# Minibinder design against an archaeal YopX domain protein

The target was a YopX protein domain-containing protein from an archaeon.

Target sequence: MRPYKAKKKGTDIWLYGWYTYDDRTDTHFLYVYDKDNNVSHKYIIDPSTVCQQIGLPDNEGNEIYDKQIMESIQYTFAVIWNNEESIYELHRNNGTALADARDMELNRCESIGNTIDNPDFFGSKE

Starting minibinder sequence: KRIVIKNVPQADLEEVYVAVLNAADDLIEEALGGDVDYENTEIVFELVDEEDAEDEEPVVEVLQ

Computed backbone of the complex, before any changes:
Amino acid sequence: MRPYKAKKKGTDIWLYGWYTYDDRTDTHFLYVYDKDNNVSHKYIIDPSTVCQQIGLPDNEGNEIYDKQIMESIQYTFAVIWNNEESIYELHRNNGTALADARDMELNRCESIGNTIDNPDFFGSKE
Amino acid sequence: KRIVIKNVPQADLEEVYVAVLNAADDLIEEALGGDVDYENTEIVFELVDEEDAEDEEPVVEVLQ
């Protein structure tokens, strides 16, 4: 039910929900459902942080999102959308791509972060 | 500041759910003339079952 995540504008708070763009005000929003109170909140978000879910769960059954950093027994890698090939790729921190995401059993991998919170994941510094 | 939209019909399907929220959002624009300070305003949609929504119309309330 939560196909997107994004940061609330001006904060480091991740929100999960439905992304919408309002071209009348040139503003990006996320609708966030609160099932405990049966309400939906509308928040302004930072569009540079919008990540769409890839349609596969991690080892805890949580949805995996674009730019998520994951860990298997052998590898730490990021899930990256490739626009030219229209597929998700798995990229190691040294920048090399692993096999197609469908070849890795992502439901056996742990979600440990994302490249938006960790911009140095691919960095030359280490 | 809060803007509360009450009696918003809840939908079970994702596409209908978003369409319902977008329609309720149009009520905000009609009521306030499109000058909402979204960065400083909490916007909340209070949902009702579709059965209950037949008896009530969505209402926009502005709370301080």

All structures and binding effects described here were predicted by computation, and none was measured in an experiment.

1. E14P ranked far better than the starting design. In the binder's first helix, Pro14 lay against target Trp18 as Glu14 had, while neighboring Glu15 gained packing with target Met1 and a hydrogen bond to its backbone. Binder Phe45 lost contact with target Lys42. Proline may have stiffened the early part of the helix and offered the indole ring a less polar partner. This candidate became the parent, the design on which further changes were made.

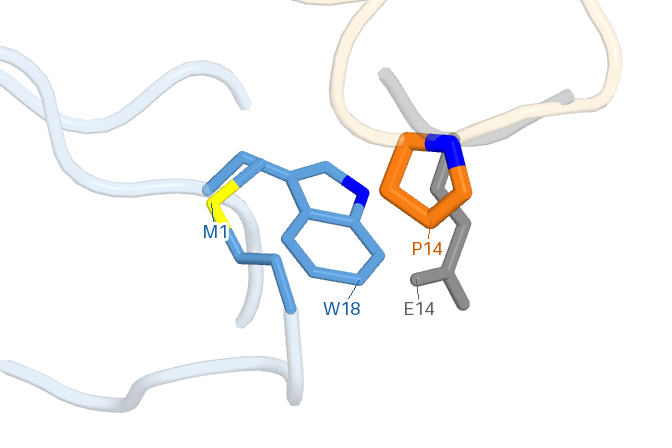
E14P beside target Met1 and Trp18, with the old side chain in gray, the new one in orange and target residues in blue. Each close-up shows one of several predicted models, with close polar atoms joined by dashes; the text counts only contacts that most of the models share.

2. P14A + N22M + V44S + F45S made predicted binding much weaker, and the parent was kept. The candidate could not be placed reliably on the target. In the parent, Pro14 touched target Trp18, Asn22 hydrogen-bonded to target Tyr31, and the second strand set Val44 against target Val39 and His41 and Phe45 against target Tyr31 and Ser40. The serines plausibly removed needed nonpolar surface, but no change was isolated.

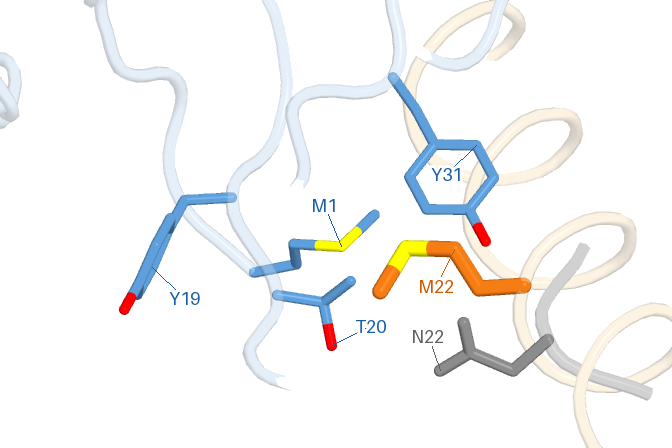
N22M with target Met1, Tyr19, Thr20 and Tyr31.

3. Y17H + L21F + E39W + E46Q ranked far worse and was dropped. No dependable binding geometry emerged. The parent's helix had used Tyr17 to contact target Trp18 and Ser40, and Leu21 to cover target Tyr31 and Ser40. Binder Glu39 had paired with target Lys9, while binder Glu46 was peripheral. A shorter ring at 17 or a bulkier side chain at 21 may have spoiled the fit of the helix.

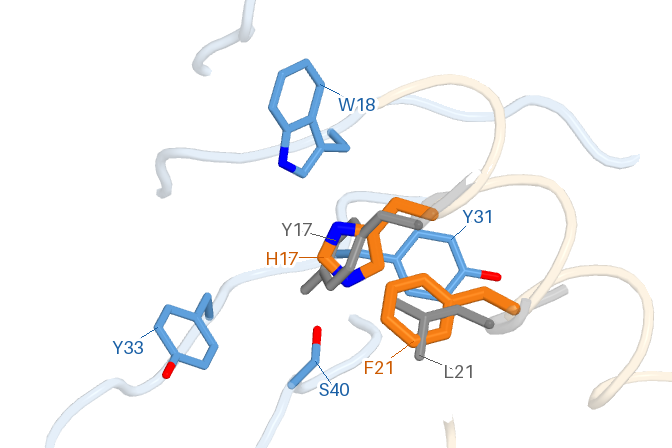
Y17H + L21F near target Trp18, Tyr31, Tyr33 and Ser40.

4. L21V + Y38H + E42R + L47V underperformed the parent in silico by a wide margin and was discarded. Its position on the target was uncertain. Three changes shrank binder side chains that had packed on the target: Leu21 on Tyr31 and Ser40, loop residue Tyr38 on Phe29, Lys42 and Ile44, and strand residue Leu47 on Tyr33, Asn38 and Val39. Binder Glu42 had only grazed target His41. Lost packing was a likely cause, though it could not be assigned to one position.

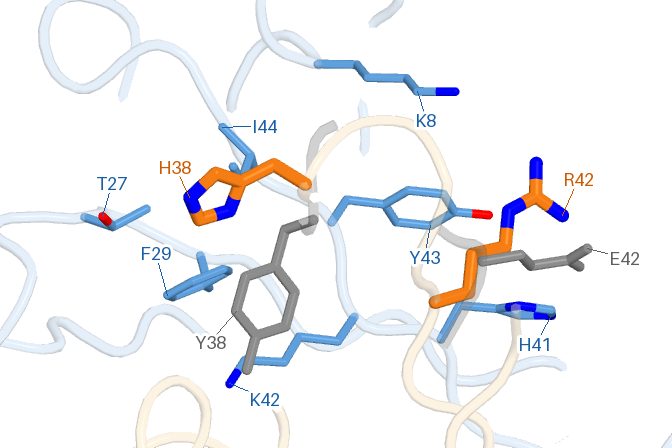
Y38H + E42R laid onto the parent's pose, with target residues including Phe29, His41, Lys42 and Ile44.

5. K1G left predicted binding about the same and was not adopted. Neither residue at the binder's N-terminus made a lasting target contact. Elsewhere, binder Asp25 came near the like-charged target Asp22, and binder Tyr38 lost its packing on target Lys42, without evident cost.

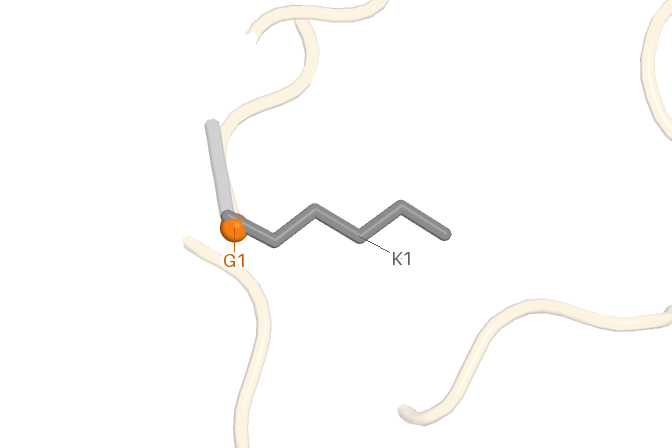
K1G, with no target residue close enough to draw.

6. R2K ranked about level with the parent, which stayed in place. The change kept a positive charge in the first strand, at a position where neither side chain engaged the target.

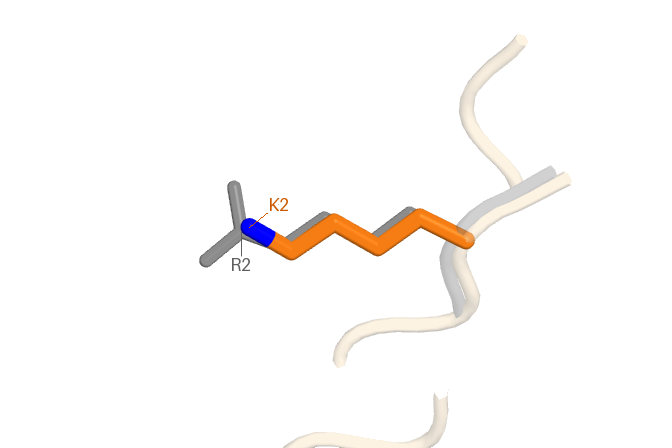
R2K, with no target residue within drawing range.

7. I5V + N22D + D26E + L63H outperformed the parent in silico, and all four changes were carried forward. Only helix position 22 touched the target. Asn22 had hydrogen-bonded to and packed on target Tyr31; Asp22 kept these contacts and added a hydrogen bond to target Thr20. The backbones of binder Leu21 and Asp22 also bonded to target Tyr31. This richer polar network may explain the gain, although effects of the other changes on the binder's fold could not be excluded.

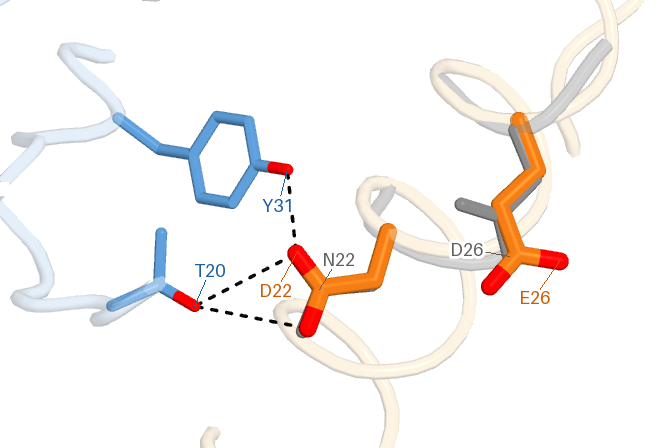
N22D + D26E with target Thr20 and Tyr31.

8. The predicted effect of E29V was neutral, so Glu29 was retained. This helix residue had formed a salt bridge with target Arg24 while sitting near the negative target Asp22. Valine made no steady contact, and the backbone bond from binder Leu21 to target Tyr31 also disappeared. Losing an attraction and a repulsion together may have roughly balanced out.

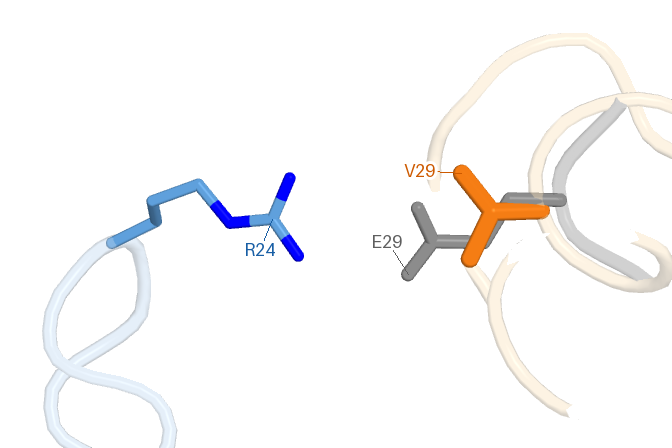
E29V alongside target Arg24.

9. With D25S, predicted binding was stronger, and the candidate became the parent. Helix residue Asp25 had packed on target Lys42 and formed a salt bridge with it. Ser25 instead hydrogen-bonded to both target Tyr31 and Lys42. Binder Glu39 also regained packing on target Lys9, as did binder Phe45 on target Lys42. A small, neutral hydroxyl apparently suited this spot better than a carboxylate, perhaps partly because target Asp22 lay nearby.

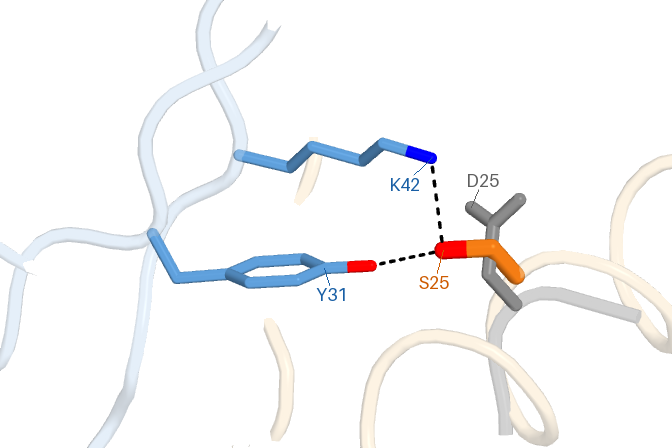
D25S with target Tyr31 and Lys42.

10. Y38F ranked far worse and was rejected. Loop residue Tyr38 had rested against target Phe29, Lys42 and Ile44, whereas the phenylalanine candidate gave no trustworthy model of the complex. Only a hydroxyl was removed, which suggested that this group mattered. It had shown no hydrogen bond to the target, however, so the contacts did not explain the loss.

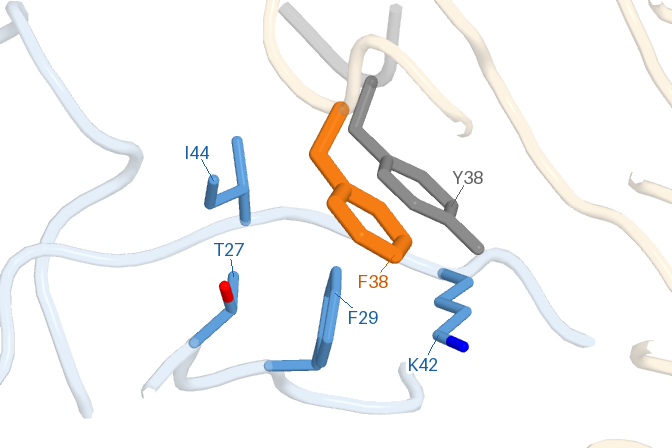
Y38F laid onto the parent's pose, with target Thr27, Phe29, Lys42 and Ile44.

11. P14H + E15P + Y17R + E39D had a negative predicted effect and was not kept. Binder His14 packed on and hydrogen-bonded to target Trp18, and binder Asp39 preserved the salt bridge to target Lys9, though not the packing. In the helix, Pro15 gave up target Met1, and Arg17 lost the tyrosine's contacts with target Trp18 and Ser40, only brushing Tyr33. Binder Tyr38 also left target Lys42. Together these losses probably outweighed the new hydrogen bond.

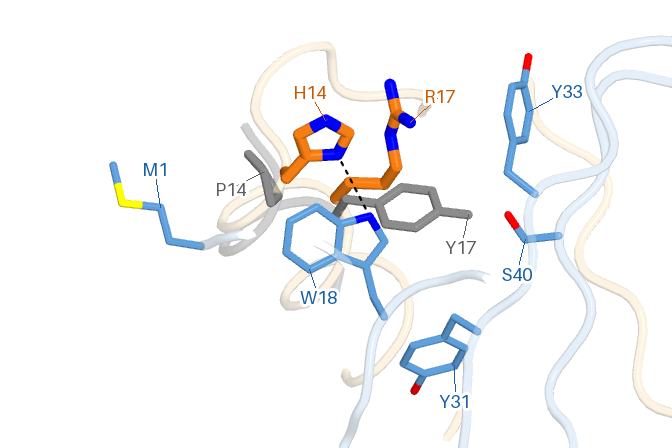
P14H + Y17R among target Met1, Trp18, Tyr31, Tyr33 and Ser40.

12. E39L performed about as well as the parent in silico and did not replace it. The loop position lost its salt bridge with target Lys9, but leucine packed against both that lysine and target Ile44. Either the nonpolar contact compensated or the charge pair had contributed little.

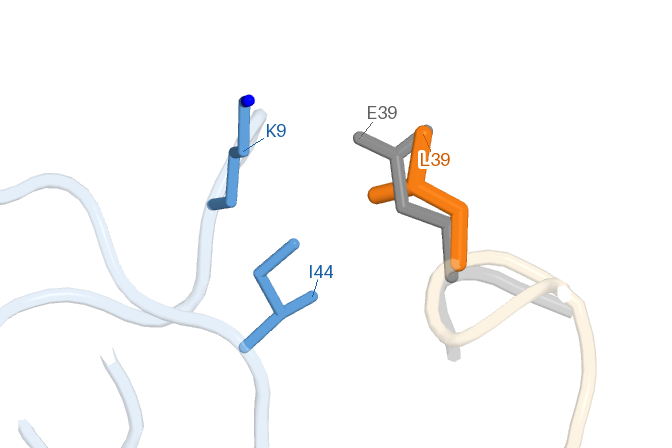
E39L next to target Lys9 and Ile44.

13. For P14Y + Y17H + L21I + E39M, predicted binding was much weaker, and the parent stood. Binder Tyr14 packed on target Met1 and Trp18, and binder Met39 touched target Lys9 without a salt bridge. Along the helix, His17 lost contact with the target, and Ile21 kept only its packing on target Tyr31. Binder Asp22 lost its bond to target Thr20, and target Tyr31 lost its bonds to binder Ser25 and the helix backbone. The helix seemed to sit less snugly, though no single change could be blamed.

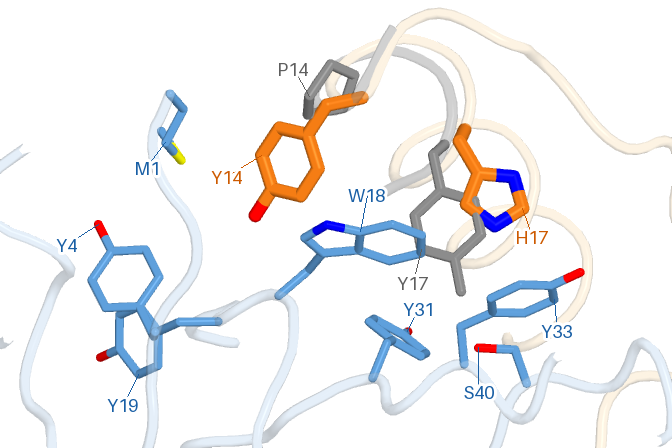
P14Y + Y17H with target residues including Met1, Trp18, Tyr31 and Ser40.

14. D22N ranked about the same, and the parent kept Asp22. The restored asparagine made the same hydrogen bonds to target Thr20 and Tyr31, and binder Tyr17 added packing on target Ser40. A negative charge at binder position 22 therefore appeared unnecessary in this parent, a further reason not to credit N22D alone for the gain in candidate 7.

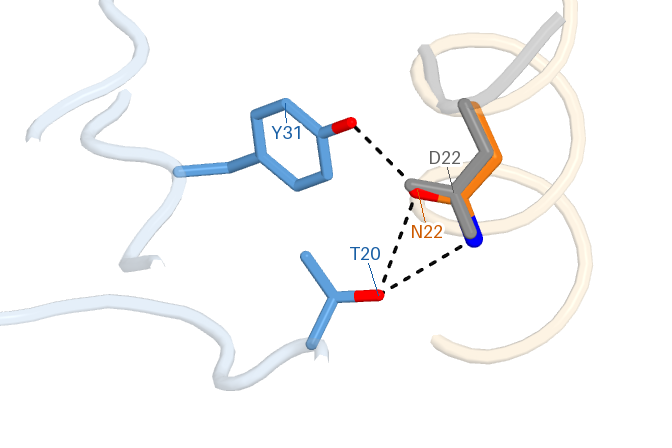
D22N beside target Thr20 and Tyr31.

15. E39K made little difference to predicted binding and was not carried forward. Reversing this loop residue's charge removed both the salt bridge and the packing with target Lys9, and no lasting contact replaced them. Taken with E39L, this suggested that the pairing was dispensable.

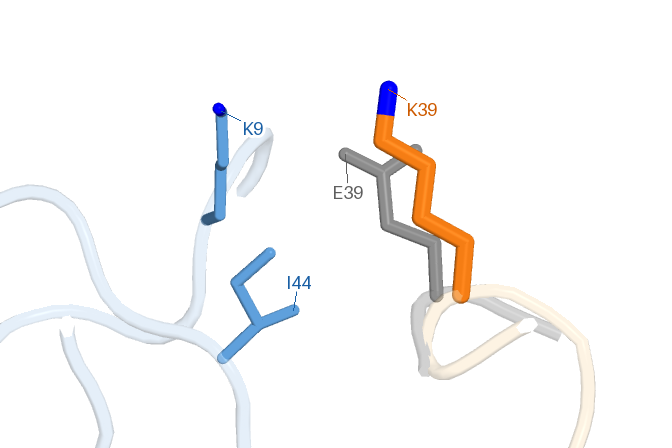
E39K with target Lys9 and Ile44.

16. P14Y + E42K + V44I + F45M had a strongly negative predicted effect and was set aside. In the second strand, Met45 only skimmed the target, losing the phenylalanine's packing on target Tyr31, Ser40 and Lys42 and its backbone pairing with Ser40. Binder Ile44 kept target Val39 but lost His41, and binder Lys42 made no steady contact. Binder Tyr14 stayed on target Trp18 and reached Met1 and the Tyr19 backbone, while binder Glu15 lost target Met1. A loosened strand was a plausible cause, but the changes were not tested separately.

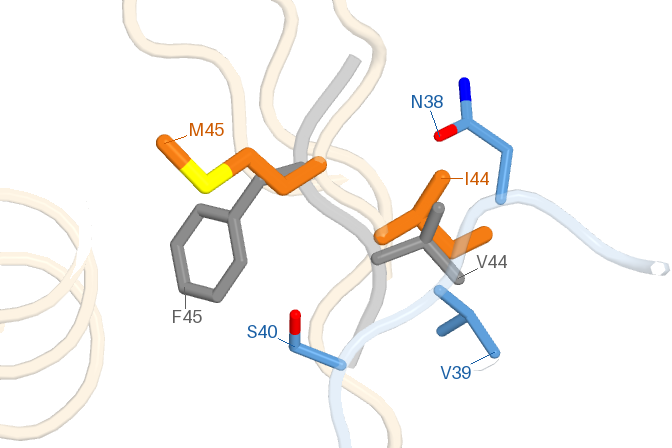
V44I + F45M near target Asn38, Val39 and Ser40, with the parent laid onto the candidate's pose.

Candidate 9 was the best design overall. It carried I5V + E14P + N22D + D25S + D26E + L63H, ranked far better than the starting design and had a confidently predicted interface.

Final sequence: KRIVVKNVPQADLPEVYVAVLDAASELIEEALGGDVDYENTEIVFELVDEEDAEDEEPVVEVHQ

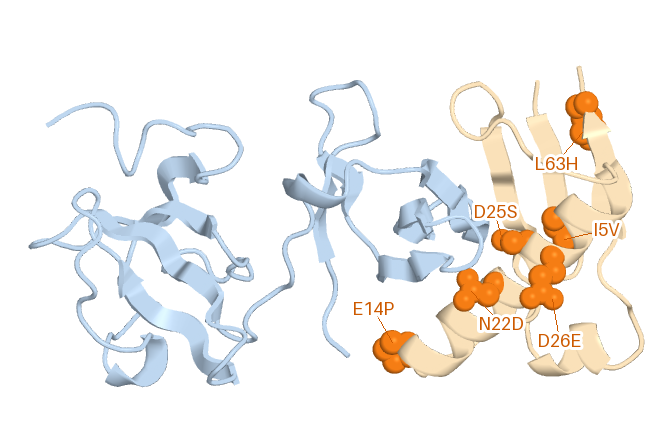
The final complex, with the target in pale blue, the binder in pale orange and side chains that differ from the start as orange spheres.

The predictions favored a binder that laid a helix across target Trp18 and Tyr31 and paired a strand, through Ile43, Phe45 and Leu47, with the backbone of target Lys42, Ser40 and Asn38. Single changes gave the clearest preferences: proline over glutamate at 14, against target Trp18; serine over aspartate at 25, bridging target Tyr31 and Lys42; and tyrosine over phenylalanine at 38, against target Phe29, Lys42 and Ile44. At 22, either aspartate or asparagine supplied hydrogen bonds to target Thr20 and Tyr31.

On the weaker evidence of combined changes, the predictions also favored keeping binder Glu15, aromatic Tyr17 and Phe45, and aliphatic Leu21, Val44 and Leu47. Binder positions 1, 2, 29 and 39 tolerated the changes tried, and no salt bridge proved essential. The changes to avoid were removing the hydroxyl of Tyr38 and shrinking or reshaping several packing residues at once.